# Mutating a nanobody against the molecular chaperone Tir

The target is the molecular chaperone Tir from Burkholderiales, or possibly one domain of it: MIIMDPKFFAQLCAEASKTLALKDSTALGLGQPITIHGVDIELMMKTSFPAGVQLILEVGAPEPKARQAVYEALLAQQMLWMGDLNGLFCYDASHDRVLFSVGMPTDANTKGEQLAKSIQGFADLVLSWRSGLLKGLLDPDWFLQDAMLDKATHA

The starting binder is a nanobody, numbered sequentially along its chain: QVKLEESGGGLVQAGRSLRLSCAASEHFPFLFAIGWFRQAPGKERESVAVIDFSEGSISYADSVKGRFTISRDNAKKTLYLQMNSLKPEDTAVYYCAAESIFGPGKWSWGQGTQVTVSS

Predicted complex (target, then binder):
Amino acid sequence: MIIMDPKFFAQLCAEASKTLALKDSTALGLGQPITIHGVDIELMMKTSFPAGVQLILEVGAPEPKARQAVYEALLAQQMLWMGDLNGLFCYDASHDRVLFSVGMPTDANTKGEQLAKSIQGFADLVLSWRSGLLKGLLDPDWFLQDAMLDKATHA
Amino acid sequence: QVKLEESGGGLVQAGRSLRLSCAASEHFPFLFAIGWFRQAPGKERESVAVIDFSEGSISYADSVKGRFTISRDNAKKTLYLQMNSLKPEDTAVYYCAAESIFGPGKWSWGQGTQVTVSS
Repeated sequence: MIIMDPKFFAQLCAEASKTLALKDSTALGLGQPITIHGVDIELMMKTSFPAGVQLILEVGAPEPKARQAVYEALLAQQMLWMGDLNGLFCYDASHDRVLFSVGMPTDANTKGEQLAKSIQGFADLVLSWRSGLLKGLLDPDWFLQDAMLDKATHA
Repeated sequence: QVKLEESGGGLVQAGRSLRLSCAASEHFPFLFAIGWFRQAPGKERESVAVIDFSEGSISYADSVKGRFTISRDNAKKTLYLQMNSLKPEDTAVYYCAAESIFGPGKWSWGQGTQVTVSS
């Protein structure tokens, strides 16, 4: 059992930074934004149960013509995820953009390489949303990484 | 850590069909991959059908192509394997397994469900 503390968080972030080949290996642990696959990401230590890492990812802004439909789709999806998912879509009014906030539980065996892989996985998921959701491509399973694959598997 | 629970196994005559289910504790967008694996007596575990969300692909073992179909219900967080034209060599324990974005490098496995195909 591990209680997330600042020293462990800093070490985990430093290890992840090496795996991600970041120029500044301290930025991630200090809560400063990094960019992975064109997605801005910040990490925060989460000490409340379950302890771990909180990721804040910039999703972006919908195309103007699709704005209302996109925000309605996000709220609808959040309703379906309510209570099951350690993640939320958030509106950042200061920058007129959507963020995605999601928690990654950790334990004493968690390595920075695993954190790095999770960061990359969430970044890729956000890229998928940017290429479809933000353009107003709102088929029923827009939230999946590959909507074409999803249609092939629903039959 | 994804929890996986298989069901639907049993004894079935060759040529017949069976449908396996796997209930997952995680929503599918947050998985790198999920799929079906099997282990026959005296053999190593092999992949049967896998959905790879990172690559956007579905793969099948050559021995089951055209007979087995993987599918899912996103709302129920349930994965399926439709097994048609079953053969005695399909006899095995079938496992559901997944790799979560929340816990990369750590594939989670179900307990398995026995499928026995009689001639």

The site spans helices, strands and loops. Binder Phe30, in CDR1, rests against the target's Trp81, Leu85, Phe100, Phe122 and Leu125. CDR3 meets the target helix around Ser118 and Phe122, CDR2 lies by target Leu149, and framework Arg72 and Lys77 form salt bridges with target Asp150 and Asp84.

All structures and binding effects here are computed, not measured, and could be wrong. Each candidate mutates the baseline, the best binder so far.

## Phe32 to Glu, Ile58 to Val, Ile101 to Leu

Phe32 packs against the target's Lys117 and Gly121, and Ile58 against its Leu149. Ile101 lies along target Ser118, Gly121 and Phe122, hydrogen-bonding to Ser118 through its backbone.

With these mutations, the binder is predicted to bind far less tightly, and the baseline stays. No reliable pose emerges. Replacing a ring with a charge may strip cover from the target helix, though any of the three could be responsible.

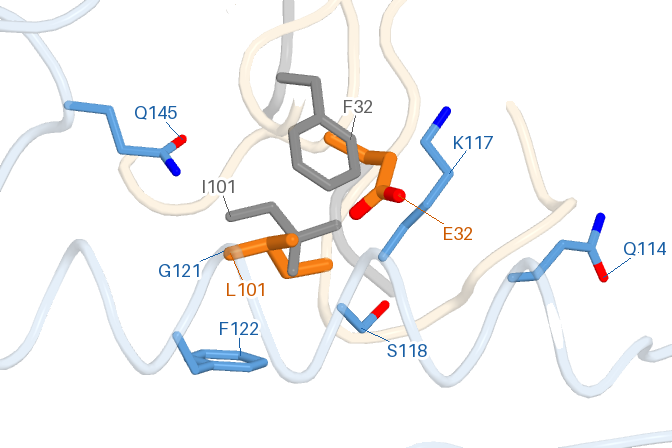
Ile101 to Leu and Phe32 to Glu near target Lys117, Ser118 and Phe122, with old side chains gray, new ones orange and target residues blue. These views use one predicted model apiece and draw its polar contacts as dashes; the text follows the consensus of the predictions, so the two can differ.

## Phe28 to Tyr, Phe32 to Leu

In CDR1, Phe28 has no lasting target contact, while Phe32 covers target Lys117 and Gly121.

This candidate is predicted to lower affinity sharply and is dropped. Its placement is uncertain. Leucine keeps position 32 hydrophobic, so perhaps a flat ring matters against a glycine, which leaves the helix backbone exposed.

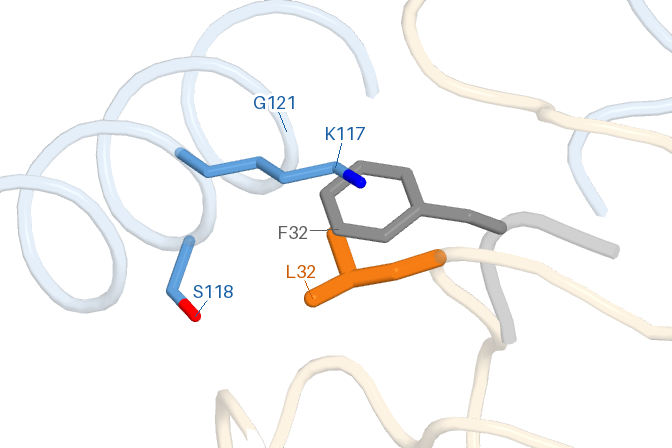
Phe32 to Leu beside target Lys117, Ser118 and Gly121.

## His27 to Pro, Gly56 to Ser, Ser57 to Trp

His27 leans on target Trp81. In CDR2, Gly56 grazes target Asp146 and Leu149, and Ser57 just reaches Leu149.

Modelled binding is badly impaired, so the baseline stands. No convincing complex forms. Proline may distort CDR1, or tryptophan may crowd CDR2.

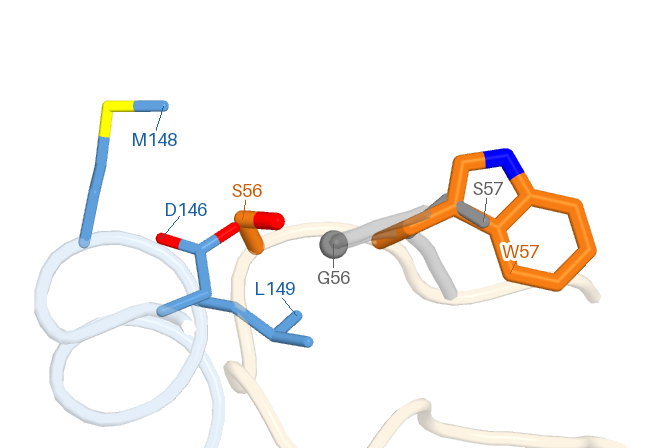
Ser57 to Trp and Gly56 to Ser, laid onto the baseline pose, near target Asp146, Met148 and Leu149.

## Pro29 to Phe, Ile101 to His

Pro29 touches the target's loop residues Phe143 and Leu144, while Ile101 sits by its Gly121 and Phe122.

The predicted effect is strongly unfavorable, and both mutations are discarded. The binder has no dependable position. Phenylalanine may be too large for 29, and histidine too polar for 101.

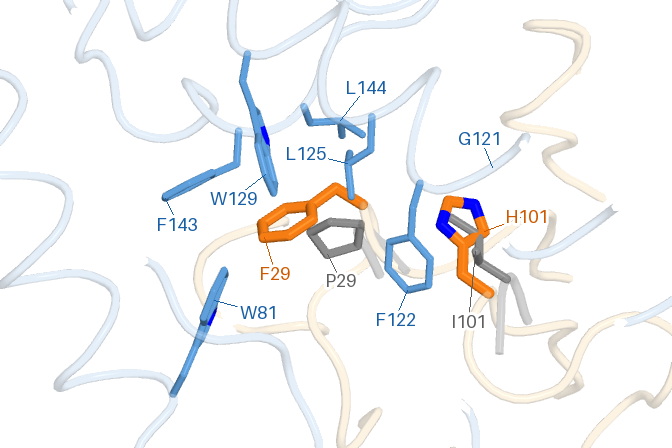
Pro29 to Phe and Ile101 to His among target Trp81, Phe122, Phe143 and Leu144.

## Phe30 to Leu, Gly56 to Ala

Phe30 fills the hydrophobic patch around target Trp81 and Phe122, while Gly56 skims target Asp146 and Leu149.

With this pair, the binder is expected to hold much less tightly, and neither is kept. The pose is unresolved. Leucine probably underfills the aromatic patch, although alanine's part cannot be separated.

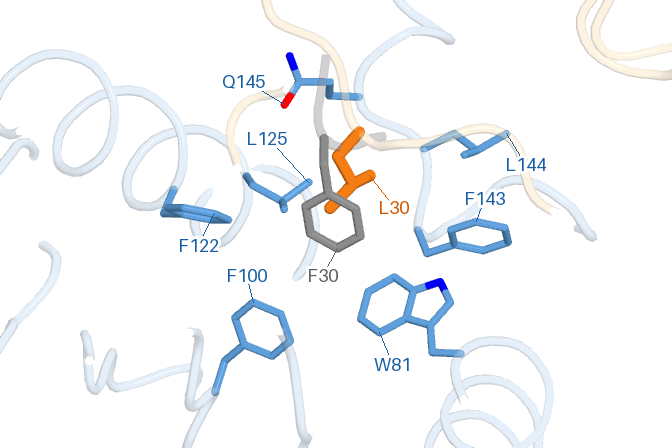
Phe30 to Leu near target Trp81, Phe100, Phe122 and Leu125.

## Gly56 to Tyr, Ser57 to Val

Both CDR2 residues brush target Leu149, and Gly56 also Asp146.

The candidate comes out as strongly affinity-lowering in the prediction, leaving the baseline unchanged. There is no trustworthy pose, and such light original contacts do not explain the loss.

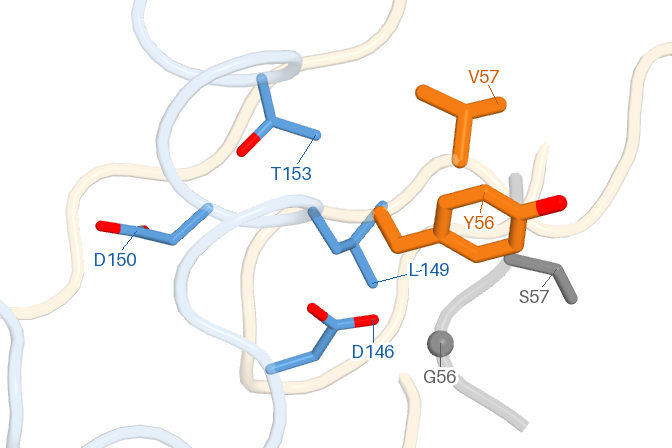
Gly56 to Tyr and Ser57 to Val, laid onto the baseline pose, near target Asp146, Leu149 and Asp150.

## Ile51 to Met, Ile101 to Glu

Ile51, in CDR2, hardly reaches target Leu149. Ile101 packs against target Ser118, Gly121 and Phe122.

Predicted binding is severely impaired, and the pair is set aside. The binder finds no clear seat. Burying a carboxylate on a largely nonpolar surface is a plausible cost.

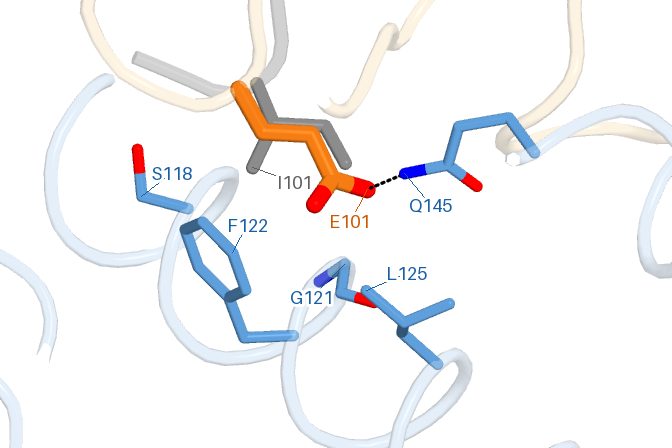
Ile101 to Glu beside target Ser118, Gly121, Phe122 and Leu125.

## Pro29 to Phe, Gly56 to Glu, Ile101 to Val

Pro29 contacts target Phe143 and Leu144, Gly56 grazes target Asp146 and Leu149, and Ile101 rests on the Ser118 helix.

The computed effect is highly unfavorable, so the baseline remains. No credible pose results. Bulk at 29 is again a suspect, as is repulsion between Glu56 and target Asp146.

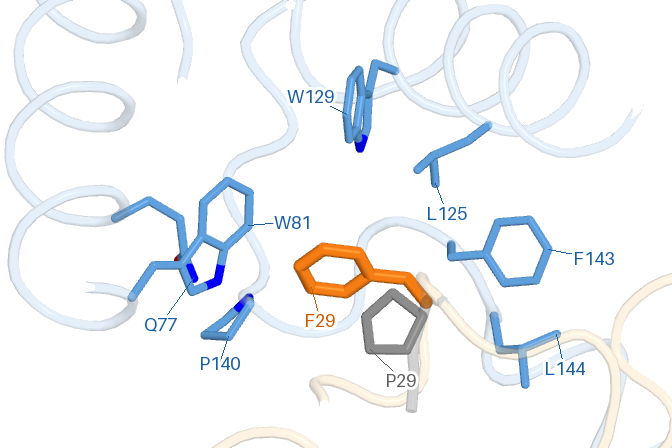
Pro29 to Phe near target Trp81, Trp129, Phe143 and Leu144.

## Pro29 to Arg, Phe102 to Trp, Gly105 to Pro

Pro29 sits by target Phe143 and Leu144. In CDR3, binder Phe102 packs against the target's Leu85, Val102, Gly103 and Phe122, while binder Gly105 makes no steady contact.

With these changes, the binder is predicted to bind far more weakly, and none is retained. Its orientation is undetermined. The larger side chains may not fit, or proline may bend CDR3.

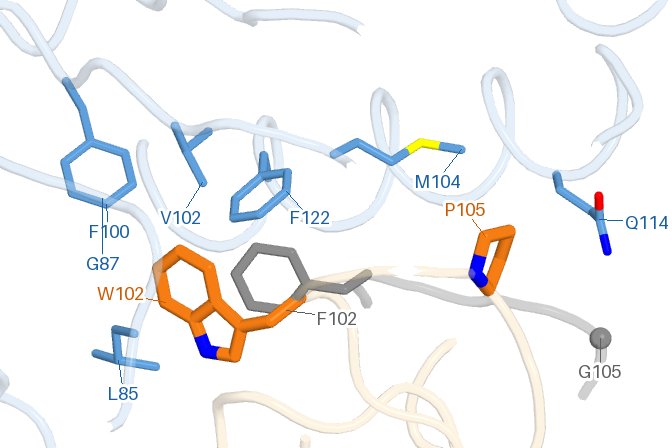
Phe102 to Trp and Gly105 to Pro near target Leu85, Val102, Met104 and Phe122.

## Pro29 to Ala, Phe32 to Gly, Phe102 to Leu

Pro29 meets target Phe143 and Leu144, Phe32 covers target Lys117 and Gly121, and Phe102 reaches the target strand at Val102.

This candidate is modelled as greatly reducing affinity, and the baseline holds. The complex is ill-defined. Every candidate lacking Phe32 has fared this way, which points to losing that ring without isolating it.

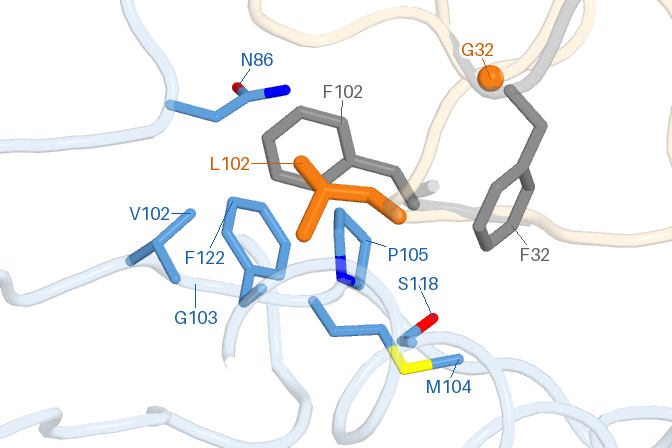
Phe102 to Leu and Phe32 to Gly, with target Val102, Met104, Ser118 and Phe122.

## Phe28 to Leu, Ile101 to Val, Gly103 to Asn

Binder Phe28 and Gly103 have no consistent target contact. Ile101 both packs against and hydrogen-bonds to target Ser118.

Binding is predicted to be impaired, so these are not carried forward. Leu28 and Asn103 still contribute no steady contact. Val101 keeps the backbone bond and touches target Gly121 and Phe122, but no longer packs on Ser118. Binder Lys77 also loses its salt bridge. These losses may outweigh gains such as binder Phe30 reaching target Trp129.

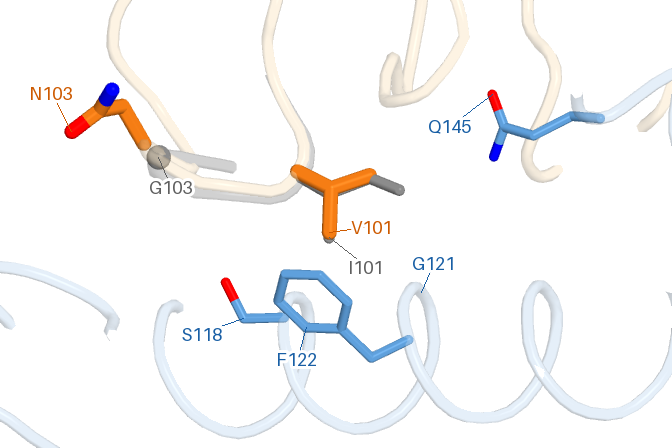
Ile101 to Val and Gly103 to Asn near target Ser118, Gly121 and Phe122.

## Ile58 to Val, Glu99 to Asp

Ile58 packs against target Leu149, and CDR3's Glu99 forms a salt bridge with target Lys117.

The expected effect is very unfavorable, and the baseline is kept. No firm pose appears. Each side chain loses a carbon, so either could fall short of its partner.

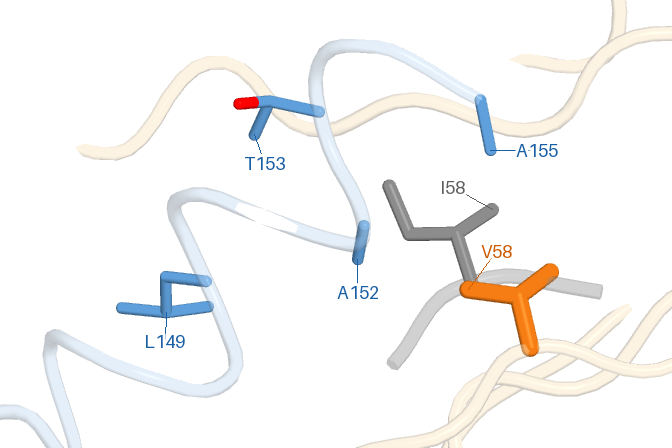
Ile58 to Val beside target Leu149, Ala152 and Thr153.

## Gly56 to Pro, Phe102 to Ala

Gly56 only skims target Asp146 and Leu149, whereas Phe102 nestles among target Leu85, Val102, Gly103 and Phe122.

With both mutations, the binder is predicted to bind about as tightly, and the baseline stays. Pro56 packs against target Leu149 and Ala152, while Ala102 keeps only target Phe122. Binder Pro29's packing and Lys77's salt bridge are lost. New CDR2 packing may offset these losses.

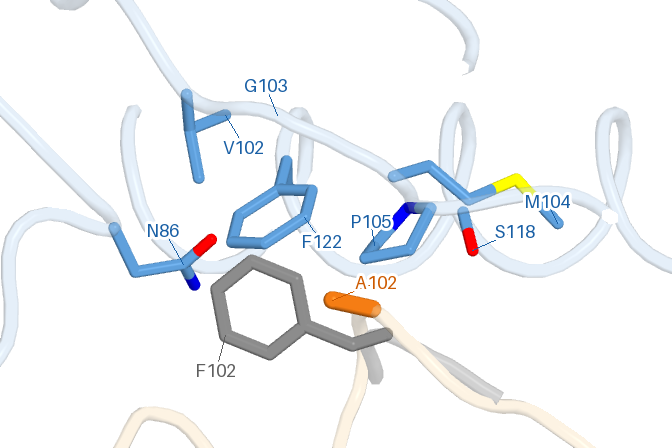
Phe102 to Ala near target Val102, Gly103, Met104 and Phe122.

## Gly56 to Leu, Phe102 to Leu

Again, Gly56 lies lightly by target Asp146 and Leu149, and Phe102 spans target Leu85 to Phe122.

This candidate is predicted to enhance affinity and becomes the baseline. Leu56 packs against target Met148 and Ala152, and Leu102 against target Val102, Met104 and Phe122. Binder Arg72 gains a salt bridge with target Asp146, while Pro29 leaves target Phe143. Added nonpolar contact at 56 plausibly helps, though neither mutation is tested alone. Leu102 is evidently tolerable, which shifts suspicion for its earlier collapse toward the accompanying mutations.

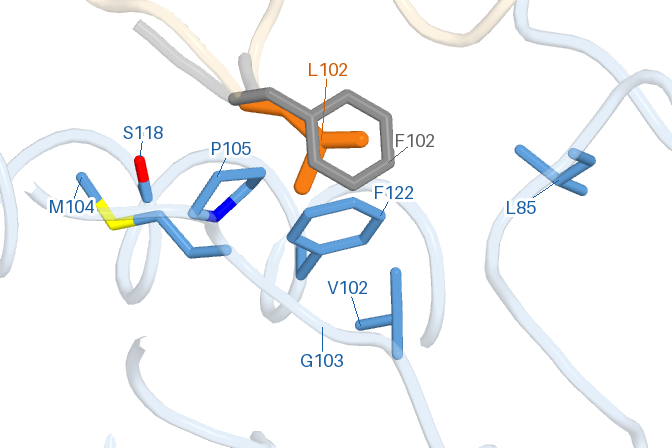
Phe102 to Leu among target Leu85, Val102, Met104 and Phe122.

## Pro29 to Ala, Ile101 to Phe, Leu102 to Phe

In the new baseline, Pro29 only brushes target Leu85. Ile101 lies on target Ser118, Gly121 and Phe122, and Leu102 on target Val102, Met104 and Phe122.

Computed binding is improved, and all three are kept. Ala29 packs against target Phe143. Phe101 retains the backbone bond to target Ser118 and extends to Leu125. The restored Phe102 touches target Leu85, Val102, Pro105 and Phe122, and binder Leu56 now rests on target Asp146. Neighboring rings may cover the surface around Phe122 more fully, but the credit cannot be divided.

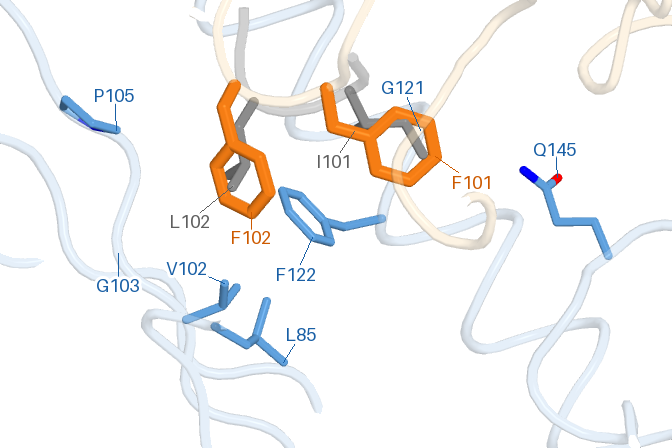
Leu102 to Phe and Ile101 to Phe near target Leu85, Val102, Gly121 and Phe122.

## The best design

The best design overall carries Pro29 to Ala, Gly56 to Leu and Ile101 to Phe: QVKLEESGGGLVQAGRSLRLSCAASEHFAFLFAIGWFRQAPGKERESVAVIDFSELSISYADSVKGRFTISRDNAKKTLYLQMNSLKPEDTAVYYCAAESFFGPGKWSWGQGTQVTVSS

It is predicted to bind far better than the start, with moderate confidence in the interface.

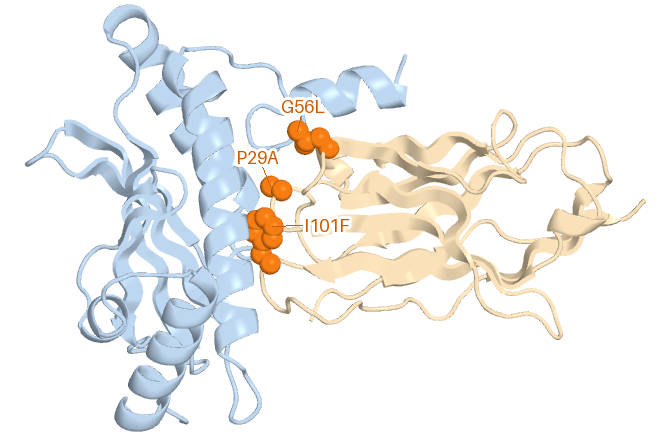
The whole final complex, with the target pale blue, the binder pale orange and side chains that differ from the start as orange spheres.

## What this target wants

The predictions favor an aromatic core: binder Phe30 in the patch around target Trp81, Phe32 over target Gly121, and Phe101 and Phe102 around target Phe122. Position 102 also accepts smaller nonpolar residues when 56 is proline or leucine. They favor a small residue at 29, leucine at 56 and isoleucine at 58, against target Leu149.

Around that core, the favored design keeps salt bridges from binder Glu99 to target Lys117, Arg72 to target Asp146 and Asp150, and Lys77 to target Asp84, plus backbone hydrogen bonds from CDR3 to target Gln114 and Ser118.

The predictions disfavor losing the rings at 30 or 32, bulk at 29, polar or shorter side chains at 101, and shortening 58 or 99. Every mutation was tried in combination, so these preferences remain inferences.